Side-chain changes in a minibinder for a DUF4240 domain-containing protein

Target sequence: MTTPHSDYDSTRHPDLLVWLTERQVAFERWAREAGGVDRFDFSDASLDALEDLVKESFAEPEEITAQRRSPFVQGAVWYIGETLRRRREGWAWKFEPDVTFGLLPAFYPAIPDPAYLDTPCVGAPDAKPGEHWYPLNTLRRLLATEDEFDNPIDERLVGMIEGWYDEDEEDDE

Starting binder sequence: SAARAAFEFILNLLITLIEFGDGDERRRALQLIIKILERYLEENPDDDTDDEVEKLIELLRALVENGDPVDEFEEFLEELSR

Predicted starting complex, target first:
Amino acid sequence: MTTPHSDYDSTRHPDLLVWLTERQVAFERWAREAGGVDRFDFSDASLDALEDLVKESFAEPEEITAQRRSPFVQGAVWYIGETLRRRREGWAWKFEPDVTFGLLPAFYPAIPDPAYLDTPCVGAPDAKPGEHWYPLNTLRRLLATEDEFDNPIDERLVGMIEGWYDEDEEDDE
Amino acid sequence: SAARAAFEFILNLLITLIEFGDGDERRRALQLIIKILERYLEENPDDDTDDEVEKLIELLRALVENGDPVDEFEEFLEELSR
Repeated sequence: MTTPHSDYDSTRHPDLLVWLTERQVAFERWAREAGGVDRFDFSDASLDALEDLVKESFAEPEEITAQRRSPFVQGAVWYIGETLRRRREGWAWKFEPDVTFGLLPAFYPAIPDPAYLDTPCVGAPDAKPGEHWYPLNTLRRLLATEDEFDNPIDERLVGMIEGWYDEDEEDDE
Repeated sequence: SAARAAFEFILNLLITLIEFGDGDERRRALQLIIKILERYLEENPDDDTDDEVEKLIELLRALVENGDPVDEFEEFLEELSR
């Protein structure tokens, strides 16, 4: 017997829908506090600005994890995921907390706090386990020197999101 | 407007919750969303969507209390499209 998926479609889970509501009402304040509502327009320049803020605010991936429920990190998670969702045809926010391959711990609030969800993700309609994008992990990766397989990380946030990083940006080579 | 687009997005999330949620989980989620919207009103007086948000909170409270929301919610959506 295979372990069943949850009783809810991953795009319709009540905890996800509450979280998305909070992110929608929080966005303008988050953007204003992060540097200005006009700067955060889901553009490449806004992703560069976000990357700079993250690197100025945190030194290591574990600090991101420790602060994951802060308004700044929650807003950054949403911003990255929403940028992906807008750029990828058919992608949706999803509630897939059982992170395959142990790349992120699965976190569920025992009682949802509308300000926080630990592992929201985005993915294609037909995404399978392991094919979901977890923006919290993206934030951690910005501060890491090696990935989980001991490969060096030398990617900008824009490049991570586009998936092109990147034969064409080899100025250092 | 950006505020109106965000409000309409939230309405679609609520339709999804109402149609596919059930029982205590739906009730709890609706109660949390009401708290989110109430906090929004407190922090953003004079937003051009405040009247619609107040109406939405009223409808959500009735839904939580009575459990029969769909026709009233659809009427609300029709009013917003005018």

All structures and effects described here were computed, not measured by experiment.

1. The first trial combined R28Y and I33E in the binder's second helix. R28 had formed a salt bridge with target D15, and I33 had packed against target V18 and T21. The pair was predicted to diminish binding greatly, and no reliable bound arrangement emerged. Either removing the charge pair or placing a carboxylate against nonpolar surface could have been responsible.

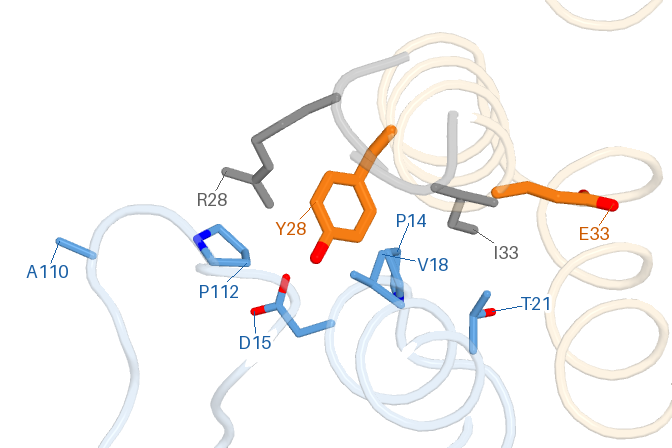
R28Y and I33E laid onto the earlier pose near target D15, V18 and T21, with old side chains gray, new ones orange and target residues blue. Each close-up shows one of several predicted models, with close polar atoms joined by dashes; only those that persist from model to model count as bonds in the text.

2. L13Y and I36Y placed a tyrosine on each binder helix. L13 had rested on target L20 and T21, and I36 on target T21, E22 and V25. Predicted binding diminished sharply, leaving the binder's placement uncertain. The rings may have been too bulky for sites that had held aliphatic side chains.

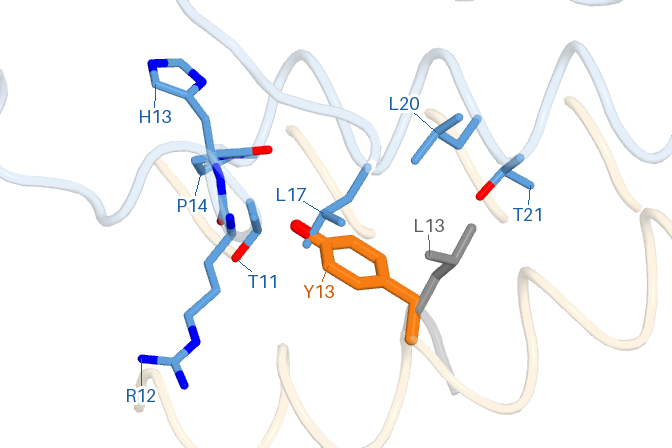
L13Y laid onto the earlier pose near target L17, L20 and T21.

3. F9Y and L13Q altered the first helix, where F9 had contacted target Q24 and L13 had contacted target L20 and T21. Together they were predicted to diminish binding severely. Y9 only grazed target L20, Q24 and W93, while Q13 settled against target L17. Looser packing was a possible cause, but the two changes could not be separated.

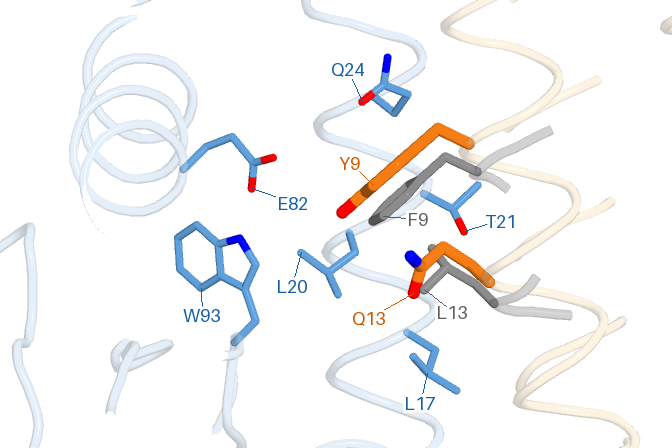
F9Y and L13Q with target L17, L20, T21, Q24 and W93.

4. F20Y added a hydroxyl to a first-helix ring that had lain against R12, in a target loop. This change was predicted to diminish binding. The tyrosine contacted target P14 instead, and its hydroxyl may have found no partner to repay the cost of shedding water.

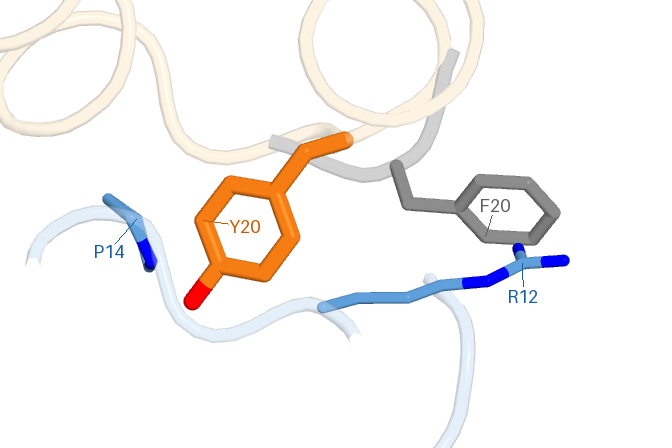
F20Y beside target R12 and P14.

5. D22E lengthened an acid in a binder loop, and L37R introduced a charge into the second helix. Neither original residue had touched the target consistently. The prediction was for greatly diminished binding, with no dependable model of the complex. Interface contacts did not explain this, although the binder's own fold may have been disturbed.

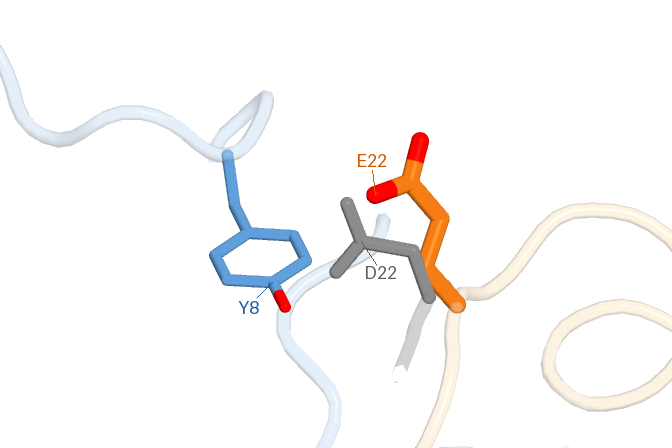
D22E laid onto the earlier pose near target Y8.

6. R28I and Y40I replaced the binder's salt-bridge partner for target D15 and the ring that had covered target V25. Binding was predicted to diminish drastically, and the binder could not be placed with confidence. Isoleucine has neither arginine's charge nor tyrosine's broad face, so either loss might have mattered.

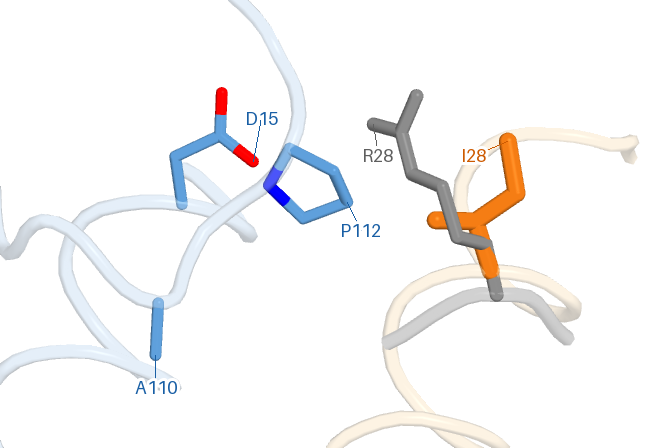
R28I near target D15, A110 and P112.

7. E25Q neutralized a second-helix glutamate that had leaned on target P14. This single change was predicted to diminish binding greatly and left the docking unresolved. Because glutamine is nearly the same shape, the charge was probably important, though the contact with proline did not reveal why.

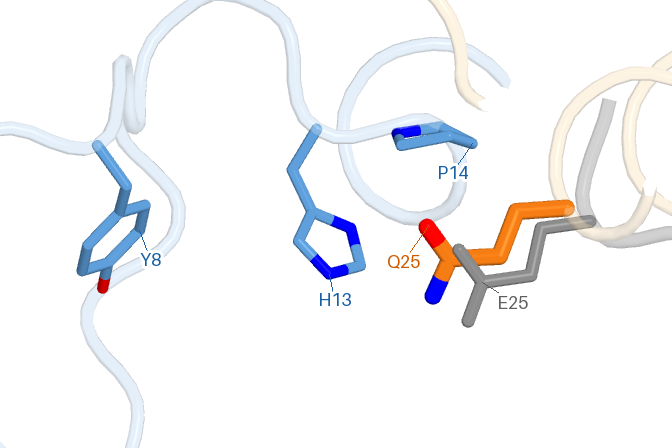
E25Q near target Y8, H13 and P14.

8. L17Y enlarged a first-helix leucine that had nestled against the target's P14 and L17. Predicted binding was much diminished, and no convincing complex formed in the model. This nonpolar patch probably suited a compact, branched side chain better than a long ring with a polar tip.

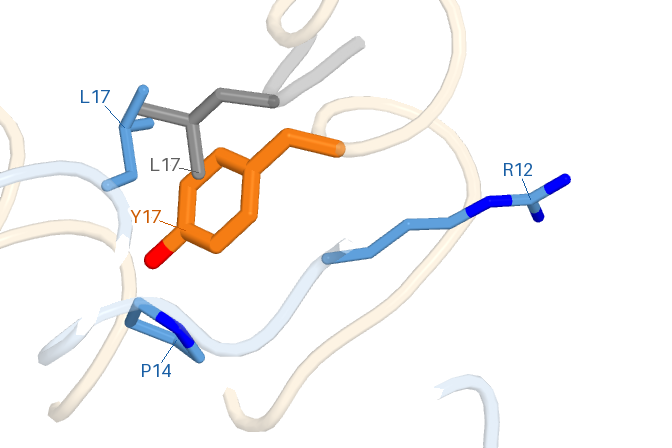
Binder L17Y near the target's R12, P14 and L17.

9. F20L exchanged the binder ring next to target R12 for an aliphatic group. Binding was predicted to stay about the same, and the baseline was retained. The leucine packed against target P14, while binder E19 gained a salt bridge with target R12 and binder A6 packed against target Q24. An aromatic ring thus seemed dispensable here, perhaps because the new contacts compensated.

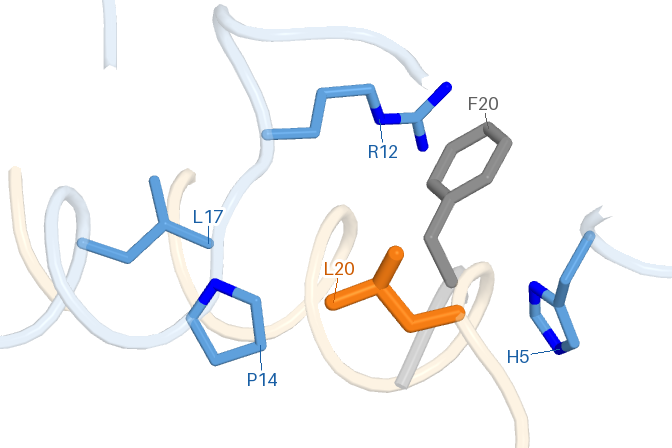
F20L with target R12, P14 and L17.

10. A6K and E25A were tested together. A6, in the first helix, had barely reached target Q24, and E25 had contacted target P14. The combination was predicted to diminish binding substantially. K6 formed a salt bridge with target E28, and binder A25 and F20 both contacted target Y8. These gains were evidently insufficient; as in trial 7, losing the charge of binder E25 may have been costly.

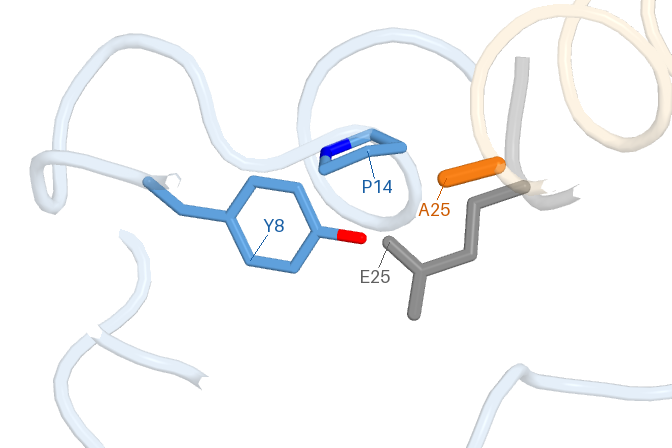
E25A beside target Y8 and P14.

11. I10L rearranged the branching of a first-helix side chain that had spanned target T21 and Q24. Diminished binding was predicted. The leucine kept only T21, and binder T16 lost its contact with target L17. Binder A6 packed against target Q24, but binder D47 came close to the like-charged target E28. Isoleucine's shape apparently seated the helix better.

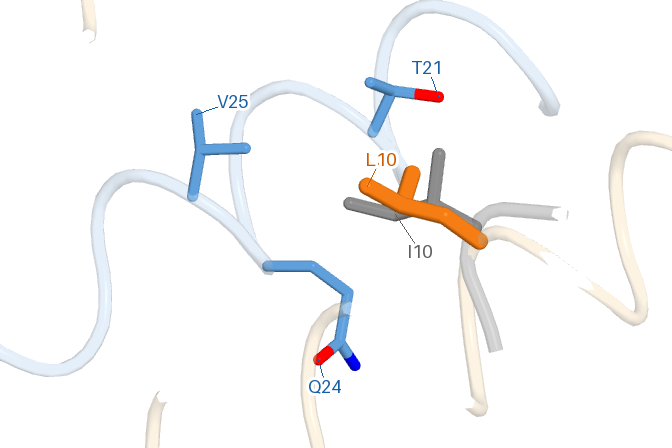
I10L with target T21, Q24 and V25.

12. R28K kept a positive charge on the binder residue that had paired with target D15. It was predicted to diminish binding sharply, with no trustworthy bound position. Charge alone therefore seemed insufficient. Arginine reaches farther, and its flat guanidinium group can engage both oxygens of a carboxylate, a requirement that would also fit trials 1 and 6.

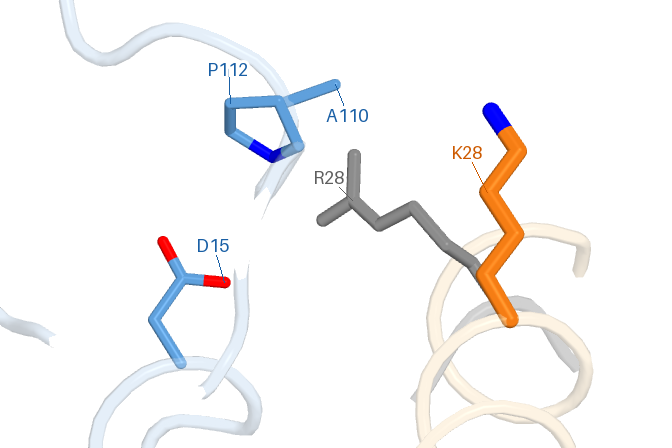
R28K near target D15, A110 and P112.

13. R39Y replaced a second-helix arginine that had formed a salt bridge with target E22. Predicted binding diminished greatly, and the model settled on no clear arrangement. Tyrosine could not balance the glutamate's charge, and its bulk may also have fitted poorly.

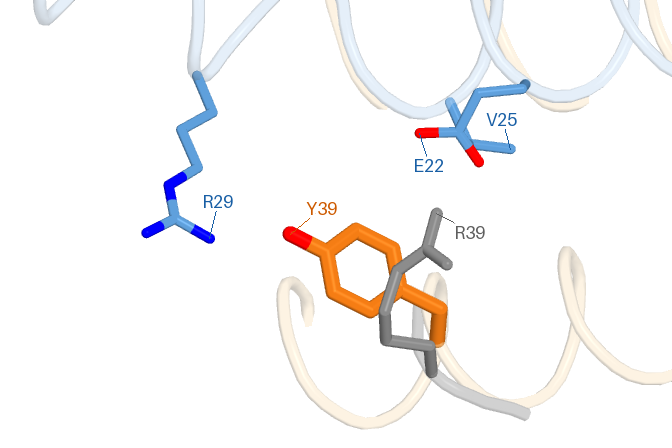
R39Y laid onto the earlier pose near target E22, V25 and R29.

14. F20Y and Y40F added a hydroxyl to the binder ring at target R12 and removed one from the ring at target V25. The exchange was predicted to diminish binding. Both rings kept their partners, so the contacts offered no explanation. F20Y alone had given a similar outcome, which left the effect of Y40F uncertain.

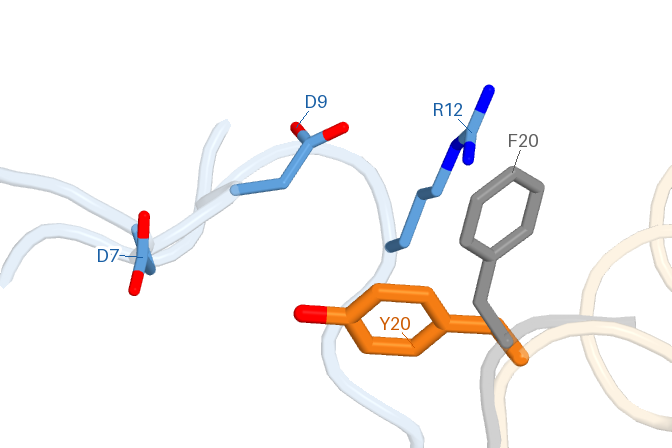
F20Y near target D7, D9 and R12.

15. A6S and A29E replaced an alanine on each binder helix. A6 had lightly touched target Q24, and A29 had brushed target P14 and V18. A large drop in binding was predicted, and the complex could not be modelled reliably. Glutamate may have crowded the nonpolar patch or been repelled by nearby target D15, though the serine could also have contributed.

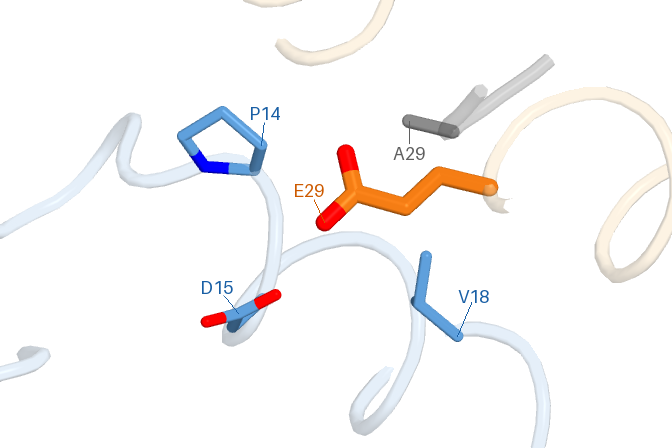
A29E near target P14, D15 and V18.

16. A2I and L13N changed the binder's N-terminal loop and first helix. A2 had made no lasting target contact, whereas L13 had packed against target L20 and T21. The pair was predicted to boost binding and became the new baseline. I2 just reached target V25, and N13 lay against target L17. Binder S1 gained hydrogen bonds to target E28, including one through the backbone, and binder A6 packed against target Q24, while binder I36 lost contact with target T21. Anchoring of the terminus may have helped, as may a side chain at binder position 13 shorter than tyrosine or glutamine, but neither change was tested alone.

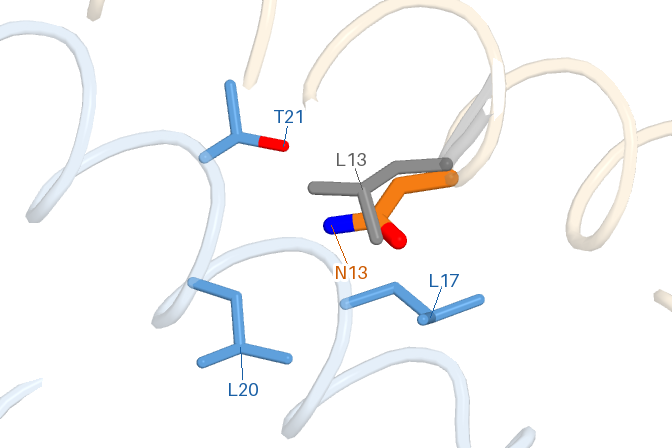
L13N with target L17, L20 and T21.

17. F9D put a small acid in place of a first-helix ring that, in the new baseline, had packed against target L20 and Q24. This change was predicted to boost binding and was carried forward. D9 only skimmed target Q24, and binder A6 no longer packed there, but binder N13 now formed hydrogen bonds with target T21 and Q24. The benefit was probably indirect: removing the ring may have let the asparagine reach these polar partners.

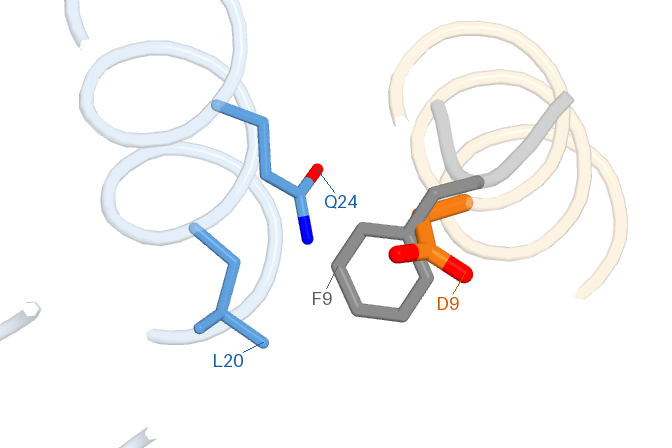
F9D beside target L20 and Q24.

18. F20S shrank the binder side chain at target R12, and A29M lengthened the one that now rested on target P14. Together they were predicted to diminish binding greatly, so the baseline stood. M29 reached target P14 and V18, but S20 had no stable contact. Binder N13 lost its hydrogen bonds, and binder I33 lost contact with target T21. Methionine may have wedged the helices away from the target, or serine may have left that end unsupported.

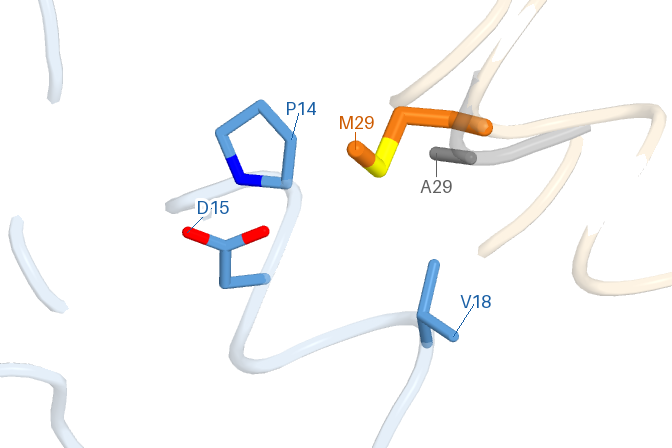
A29M with target P14, D15 and V18.

The best design was that of trial 17, carrying A2I, F9D and L13N. Its interface was modelled with confidence, and its predicted binding was far stronger than that of the starting design.

Final binder sequence: SIARAAFEDILNNLITLIEFGDGDERRRALQLIIKILERYLEENPDDDTDDEVEKLIELLRALVENGDPVDEFEEFLEELSR

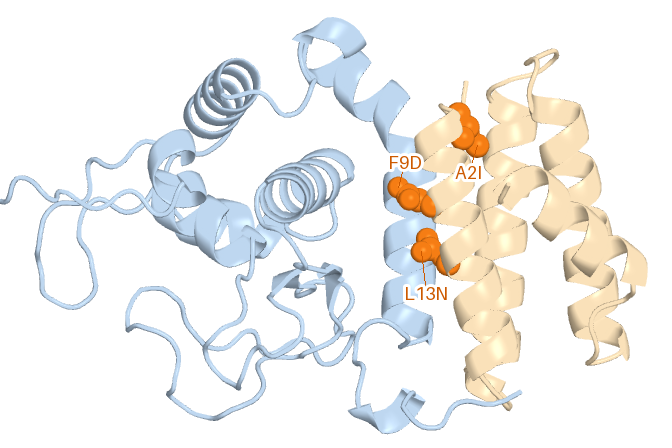
The final complex, with the target pale blue, the binder pale orange and side chains that differ from the start as orange spheres.

Overall, the predictions favored closely fitted nonpolar side chains along the target helix from P14 to V25. Binder L17 and A29 met target P14, binder L32 and I33 covered target V18, and binder I36 and Y40 covered target V25. Binder position 10 preferred isoleucine to leucine against target T21 and Q24. Binder position 20, near target R12 and P14, accepted phenylalanine or leucine.

Among polar groups, the predictions favored arginine at binder position 28 for target D15, and asparagine at 13 for target T21 and Q24, with a small aspartate at 9 beside it. Binder S1 at target E28 and binder E43 at target R29 completed the polar contacts. Binder E25 and R39 also appeared worth keeping, since replacing either alone was costly in the starting design, although neither was among the final contacts.

The predictions disfavored tyrosine at binder positions 17, 20 and 39, lysine at 28, and neutralization of binder E25. Larger residues at binder position 29 and an acid at 33 also looked unfavorable, though they were tested only alongside other changes.